# Tuning a minibinder against a Linum S-protein homolog

The starting design is a 63-residue minibinder that lays one of its strands alongside a strand of its target, an S-protein homolog from Linum. All structures and binding changes described here are computed predictions, not experimental observations.

Target: MTTAAASLATTAWMVMAILIMGPSPTTAEEGQTLTDKTTVQITNGLKVQLTAHCKSKDDDIGEKSLAFDDSFGWTFYPNYIPNTLFFCSFEWDGSGGKKYFDIYDAKRDEQRCTDCKWAIFHNGPCFYDEKAKLYDDCYPFNDS

Starting design: KKFQIRKPNGEVVEKYSGDVSVDELKGAQSVVVTDNNGEITVYKKADIAKLSDDDLEAIIADN

Backbone model:
Amino acid sequence: MTTAAASLATTAWMVMAILIMGPSPTTAEEGQTLTDKTTVQITNGLKVQLTAHCKSKDDDIGEKSLAFDDSFGWTFYPNYIPNTLFFCSFEWDGSGGKKYFDIYDAKRDEQRCTDCKWAIFHNGPCFYDEKAKLYDDCYPFNDS
Amino acid sequence: KKFQIRKPNGEVVEKYSGDVSVDELKGAQSVVVTDNNGEITVYKKADIAKLSDDDLEAIIADN
């Protein structure tokens, strides 16, 4: 019963190899390229022309006029923009004024979509369920 | 391409391909770019700071 003692001697030099390799910074490179882009798309689900105007604190996407089933969208990089918020106004014949919604809110959306698709209906925006392939997650508009 | 450039003082200027420089992008608080296909991209100051001069020239280029 003489073989068990020999295997303990090899561990000492492995500790020295670990010390030589210890201070190696890795993965600092992600700050040098734009990654994790997010796209928001808005589709008009109404049978009338929809006027949409989306903004953030610092950015104006521009006013868009959409016929039924038309879309527009934009791309941004949330990993470099903390607490990103885009909010929109929507207006159409019969809306009774502007309707509002926070179309992208990092607190709600950063962990759920990178291709964030919405369709606008009379009672509110509906989020696209990629598994069901339907706009079936619906929200009321904010108060105007 | 159309460029909506927000300066640090909050002023926004609208410019087109040929009128925008790399230094102008580097000095911006944010930039909204609409390409010739109508695709819109938002770059913030932190995004611009991560890009090389070659990347910024590609953004400025008129396809």

On binder strand 4, I40 and V42 form backbone hydrogen bonds with target T75. Binder R6, S30, V32 and K44 gather around an acidic target loop carrying D58 and D59, while binder Y43, D47, K50 and L51 cover a patch made of target L34, Y77 and Y80.

Each step makes a mutation in the parent, the best binder so far, and is judged against it.

## 1. What does T41D do on the pairing strand?

Prediction: T41D ranks lower than the parent. Binder T41, on strand 4, rests against target T75, and the aspartate variant has no reliable placement. Threonine's branched side chain suits a strand, so a charged residue with less taste for that shape may unsettle the pairing.

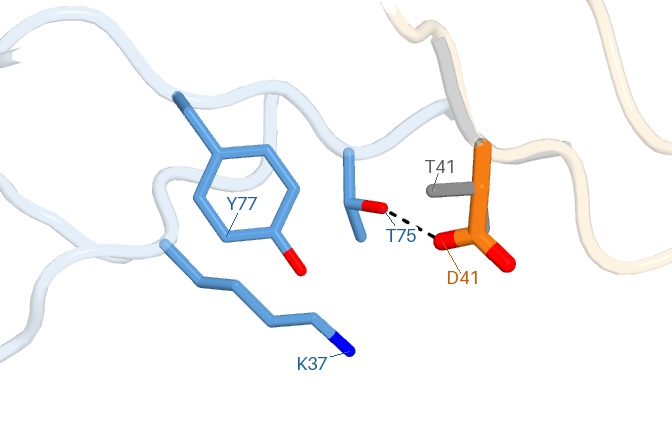
T41D near target K37, T75 and Y77, with the old side chain gray, the new one orange and target residues blue. Each close-up shows one of several predicted models, with close polar atoms joined by dashes; a bond that most other predictions lack is treated as absent in the text.

## 2. How does A46S fare in helix 2?

Prediction: A46S has a strongly negative predicted effect. Binder A46 only grazes target Y80, yet with serine the binding mode becomes uncertain. So light a contact does not explain the drop, though serine's weaker preference for helices could contribute.

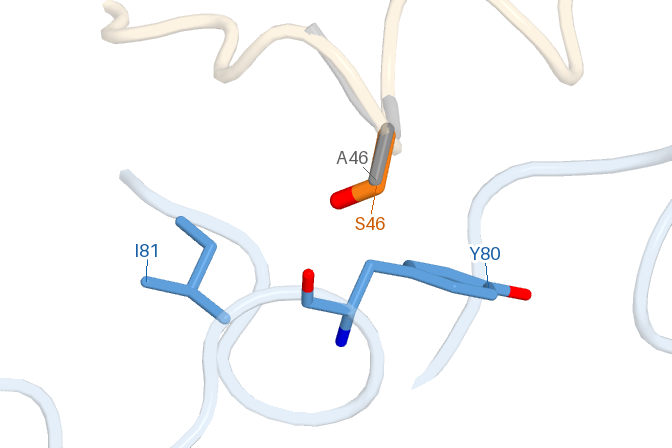
A46S overlaid on the parent's pose, with target Y80 and I81.

## 3. What happens with K44L?

Prediction: K44L greatly reduces predicted binding. Binder K44, on strand 4, forms salt bridges with target D58 and D59 and leans on I81. Leucine offers hydrocarbon but no positive charge for the acidic loop, a likely reason the variant cannot be placed with confidence.

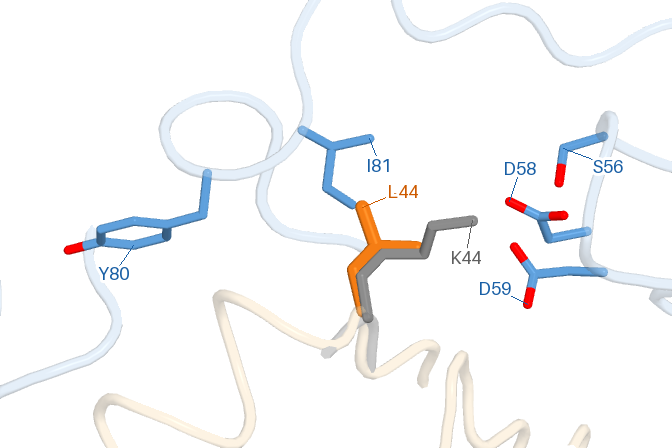
K44L overlaid on the parent's pose, with target D58, D59 and I81.

## 4. Can methionine stand in for lysine in K44M?

Prediction: K44M ranks far lower. Methionine is long and flexible like lysine, but cannot form the salt bridges to target D58 and D59, and no dependable complex emerges. This suggests that lysine's shape is not enough without its charged tip.

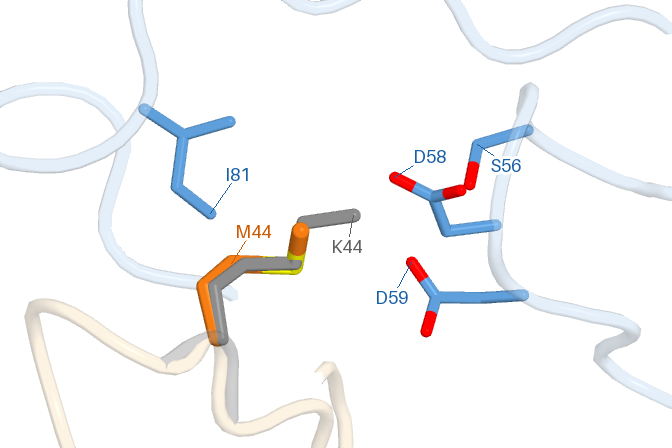
K44M overlaid on the parent's pose, with target S56, D58, D59 and I81.

## 5. What does an extra carbon do in V32I?

Prediction: V32I improves predicted binding and becomes the parent. On binder strand 3, isoleucine sits against target D59 just as valine does, while binder D47 loses its contact with target Y77. The contacts show no obvious source of the gain; isoleucine may simply fill the space better while keeping a branched shape suited to strands.

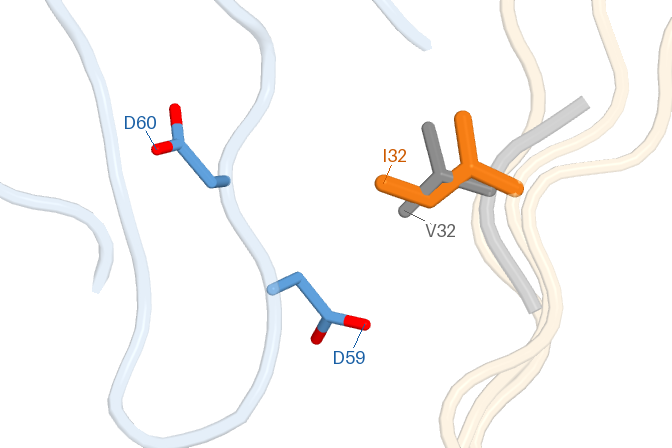
V32I beside target D59 and D60.

## 6. How does strand 4 respond to K44P?

Prediction: With K44P, predicted binding falls steeply. In the current parent, binder K44 hydrogen-bonds to target S56, forms a salt bridge with D59 and touches I81. The proline variant has no trustworthy pose. Proline removes the charge, and its ring may also distort the strand.

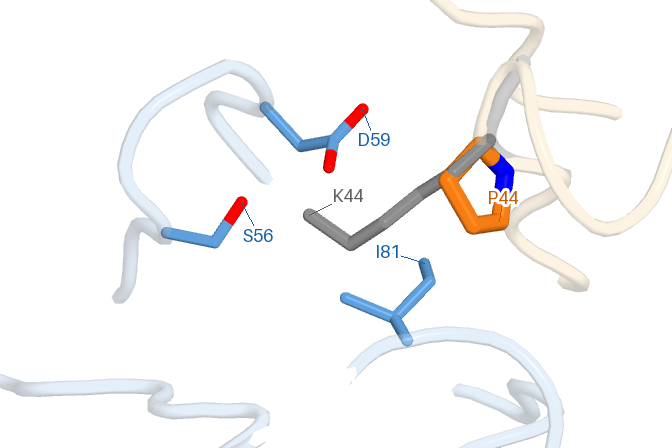
K44P overlaid on the parent's pose, with target S56, D59 and I81.

## 7. What does an aromatic ring do in K44F?

Prediction: The predicted effect of K44F is negative. Phenylalanine trades lysine's contacts with target S56, D59 and I81 for packing against T84 and F86. Binder S30 also loses its hydrogen bond to the target D58 backbone, and binder K50 leaves target Y80. The new packing apparently cannot repay these losses.

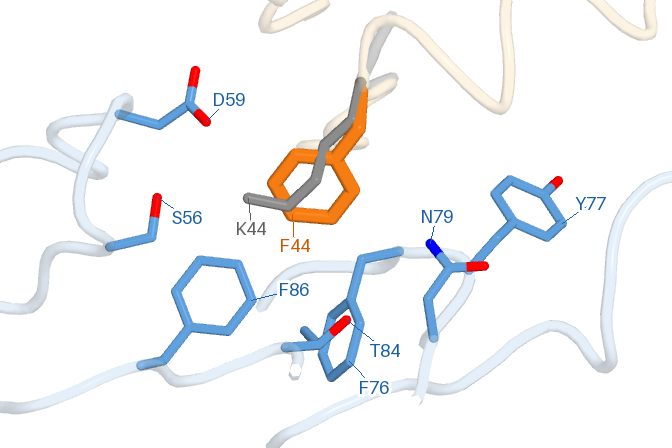
K44F with the parent overlaid on the new pose, showing target S56, D59, T84 and F86.

## 8. Does an acid suit strand 3 in I32E?

Prediction: I32E ranks far below the parent. Binder I32 lies against target D59, and with glutamate the binder's position is unresolved. Losing a compact nonpolar side chain is a plausible cause, perhaps made worse by bringing negative charge to an acidic loop.

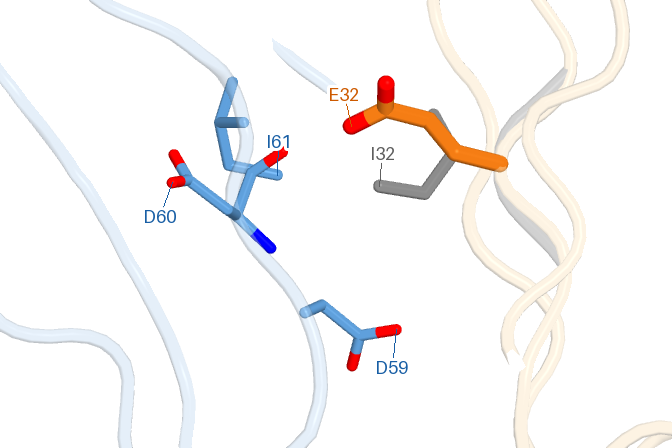
I32E overlaid on the parent's pose, with target D59, D60 and I61.

## 9. What comes of a branched side chain in K44I?

Prediction: K44I sharply reduces predicted binding. Isoleucine suits strands, but cannot reproduce lysine's polar bonds to target S56 and D59, and the variant finds no convincing fit. Every replacement tried here removes the positive charge, which points to that as the shared problem.

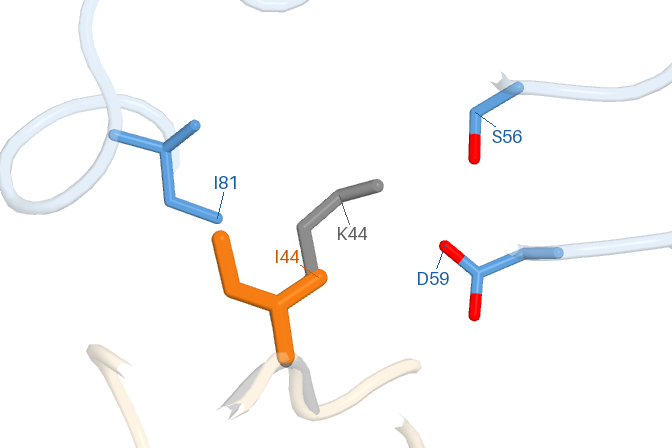
K44I overlaid on the parent's pose, with target S56, D59 and I81.

## 10. Does Q4L matter on strand 1?

Prediction: Q4L ranks much lower. Binder Q4 has no consistent contact with the target, yet the leucine variant cannot be positioned reliably. The interface contacts do not explain this, and an effect on the binder's own fold is only a possibility.

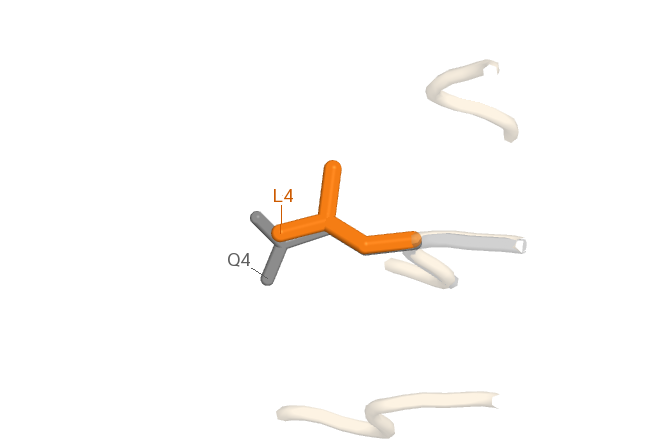
Q4L overlaid on the parent's pose, with no target residue close enough to draw.

## 11. What follows from removing a side chain in Q29G?

Prediction: Q29G ranks higher and joins V32I in the parent. Binder Q29, on strand 3, touches target D58, whereas glycine makes no lasting contact. Binder D47 regains target Y77, while hydrogen bonds from binder S30 to the target D58 backbone and from binder K44 to target S56 disappear. Glycine may let the binder settle differently, but these mixed changes give no clear explanation.

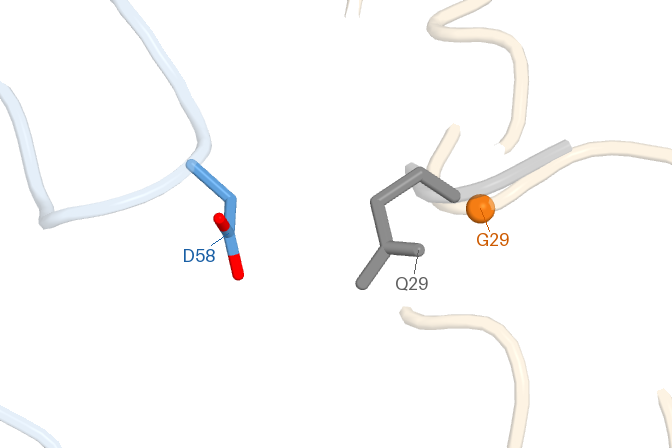
Q29G beside target D58.

## 12. How does a larger side chain fare in I32Y?

Prediction: I32Y has a large negative predicted effect. Isoleucine's contact with target D59 gives way to an uncertain binding mode. Tyrosine is uncharged, so charge cannot be the whole story at this position; its ring may be too bulky for a spot that suits compact side chains.

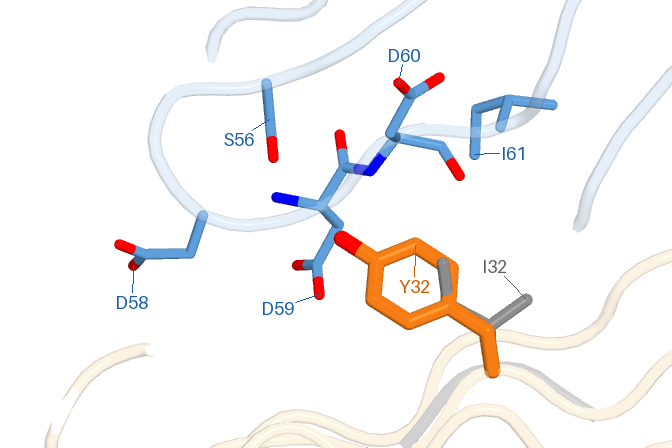
I32Y overlaid on the parent's pose, with target D58, D59, D60 and I61.

## 13. What does V42I change on strand 4?

Prediction: Predicted binding improves with V42I, which is carried forward. Like valine, binder I42 touches target D59 and pairs with the backbone of T75, but it also reaches target I61, W74 and F86. The extra carbon probably fills a hydrophobic space without disturbing the strand pairing.

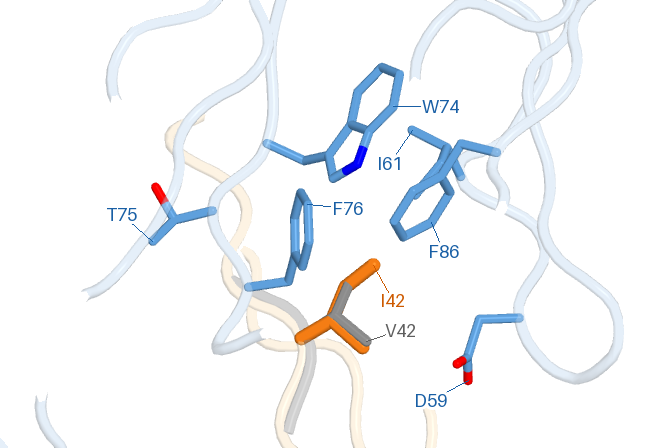
V42I among target D59, I61, W74, T75 and F86.

## 14. What does a hydroxyl do in I40T?

Prediction: I40T leaves predicted binding greatly reduced. On binder strand 4, both residues contact target W74 and form a backbone hydrogen bond with T75, so the partners alone do not explain it. Smaller, more polar threonine probably covers the tryptophan less well and may bury an unpaired hydroxyl.

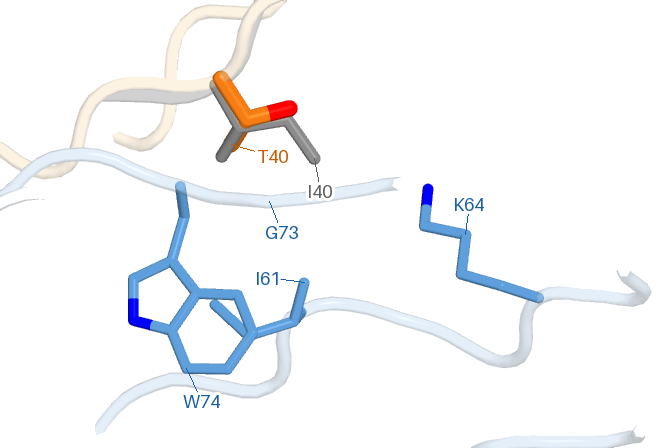
I40T near target I61, K64, G73 and W74.

## 15. How does the same swap play out in I42T?

Prediction: I42T also ranks far lower. Binder I42 nestles against target D59, I61, W74 and F86, while the threonine variant has no well-defined pose. Threonine is close in shape to the original valine, which suggests that polarity is the trouble in this largely hydrophobic spot.

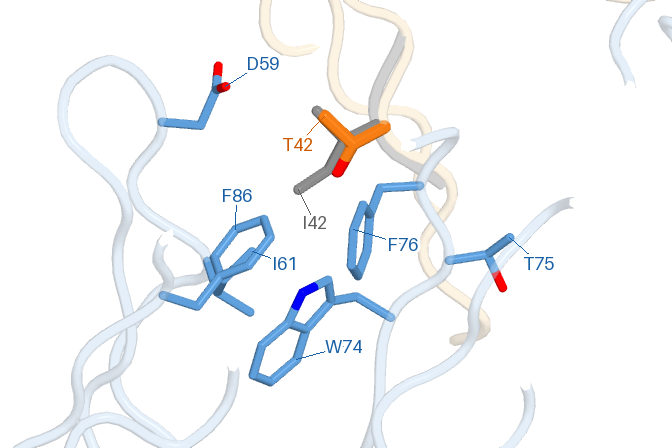
I42T overlaid on the parent's pose, with target D59, I61, W74 and F86.

## 16. What does removing a charge do in D47M?

Prediction: D47M leaves predicted binding essentially unchanged, and the parent keeps D47. In binder helix 2, aspartate contacts target L34 and Y77, whereas methionine contacts Y77 and Y80. Binder A46 gains packing against target Y80, but binder I42 loses target W74. The gains and losses may roughly cancel.

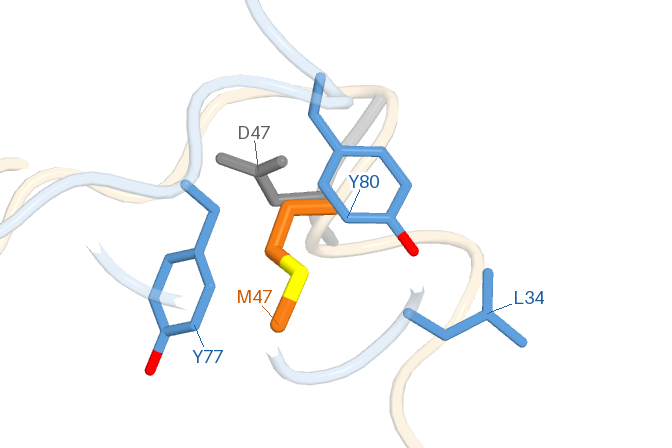
D47M beside target L34, Y77 and Y80.

## 17. Does a positive charge suit strand 3 in I32R?

Prediction: I32R strongly reduces predicted binding. Arginine might seem a natural partner for target D59, which binder I32 rests against, but the resulting complex is uncertain. Taken with glutamate and tyrosine, this suggests that a compact nonpolar fit matters more here than complementary charge.

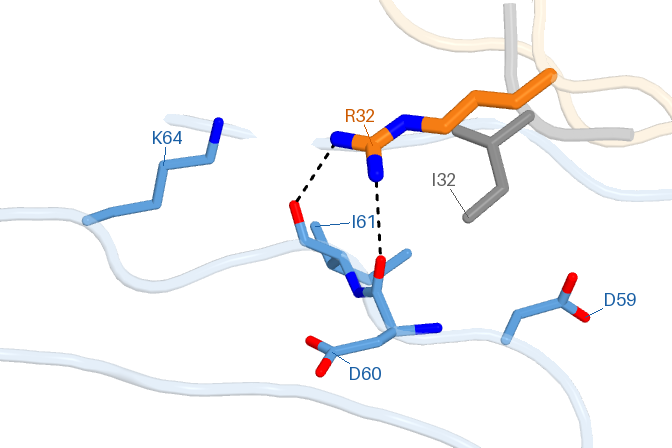
I32R near target D59, D60, I61 and K64.

## What does this target want from a binder?

The best design is V32I+Q29G+V42I. It ranks far higher than the start, and its interface is predicted with confidence.

Final design: KKFQIRKPNGEVVEKYSGDVSVDELKGAGSVIVTDNNGEITIYKKADIAKLSDDDLEAIIADN

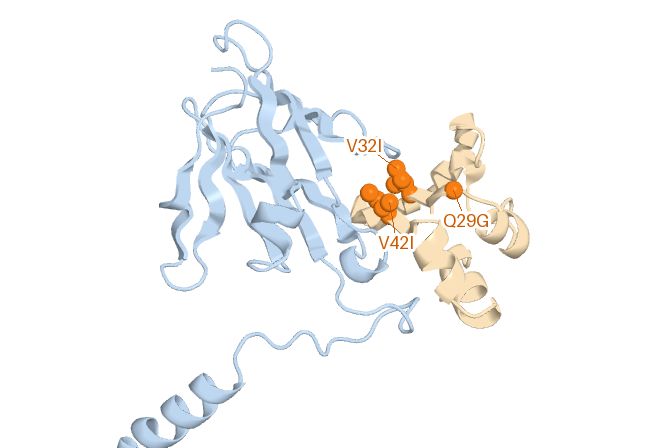
The final complex, with the target pale blue, the binder pale orange and the side chains that differ from the start as orange spheres.

The predictions favor a binder strand paired with target T75 and bearing branched hydrophobic side chains: I40 against target W74, and I42 reaching target I61, W74 and F86. Threonine is disfavored at both positions, though between them T41 is preferred to aspartate.

At the target's acidic loop, the preference depends on position. Binder 44 favors lysine, with its salt bridges to target D58 and D59, over every uncharged replacement tried. Binder 32 favors isoleucine over valine, and strongly over charged or bulky residues. Binder R6 and S30 add hydrogen bonds to this loop, and binder Y43, K50 and L51 cover the patch around target L34, but none of these is varied here.

Elsewhere, the predictions favor glycine over glutamine at binder 29 and accept either aspartate or methionine at 47. They also argue against Q4L and A46S: a residue with little or no target contact is not necessarily free to change.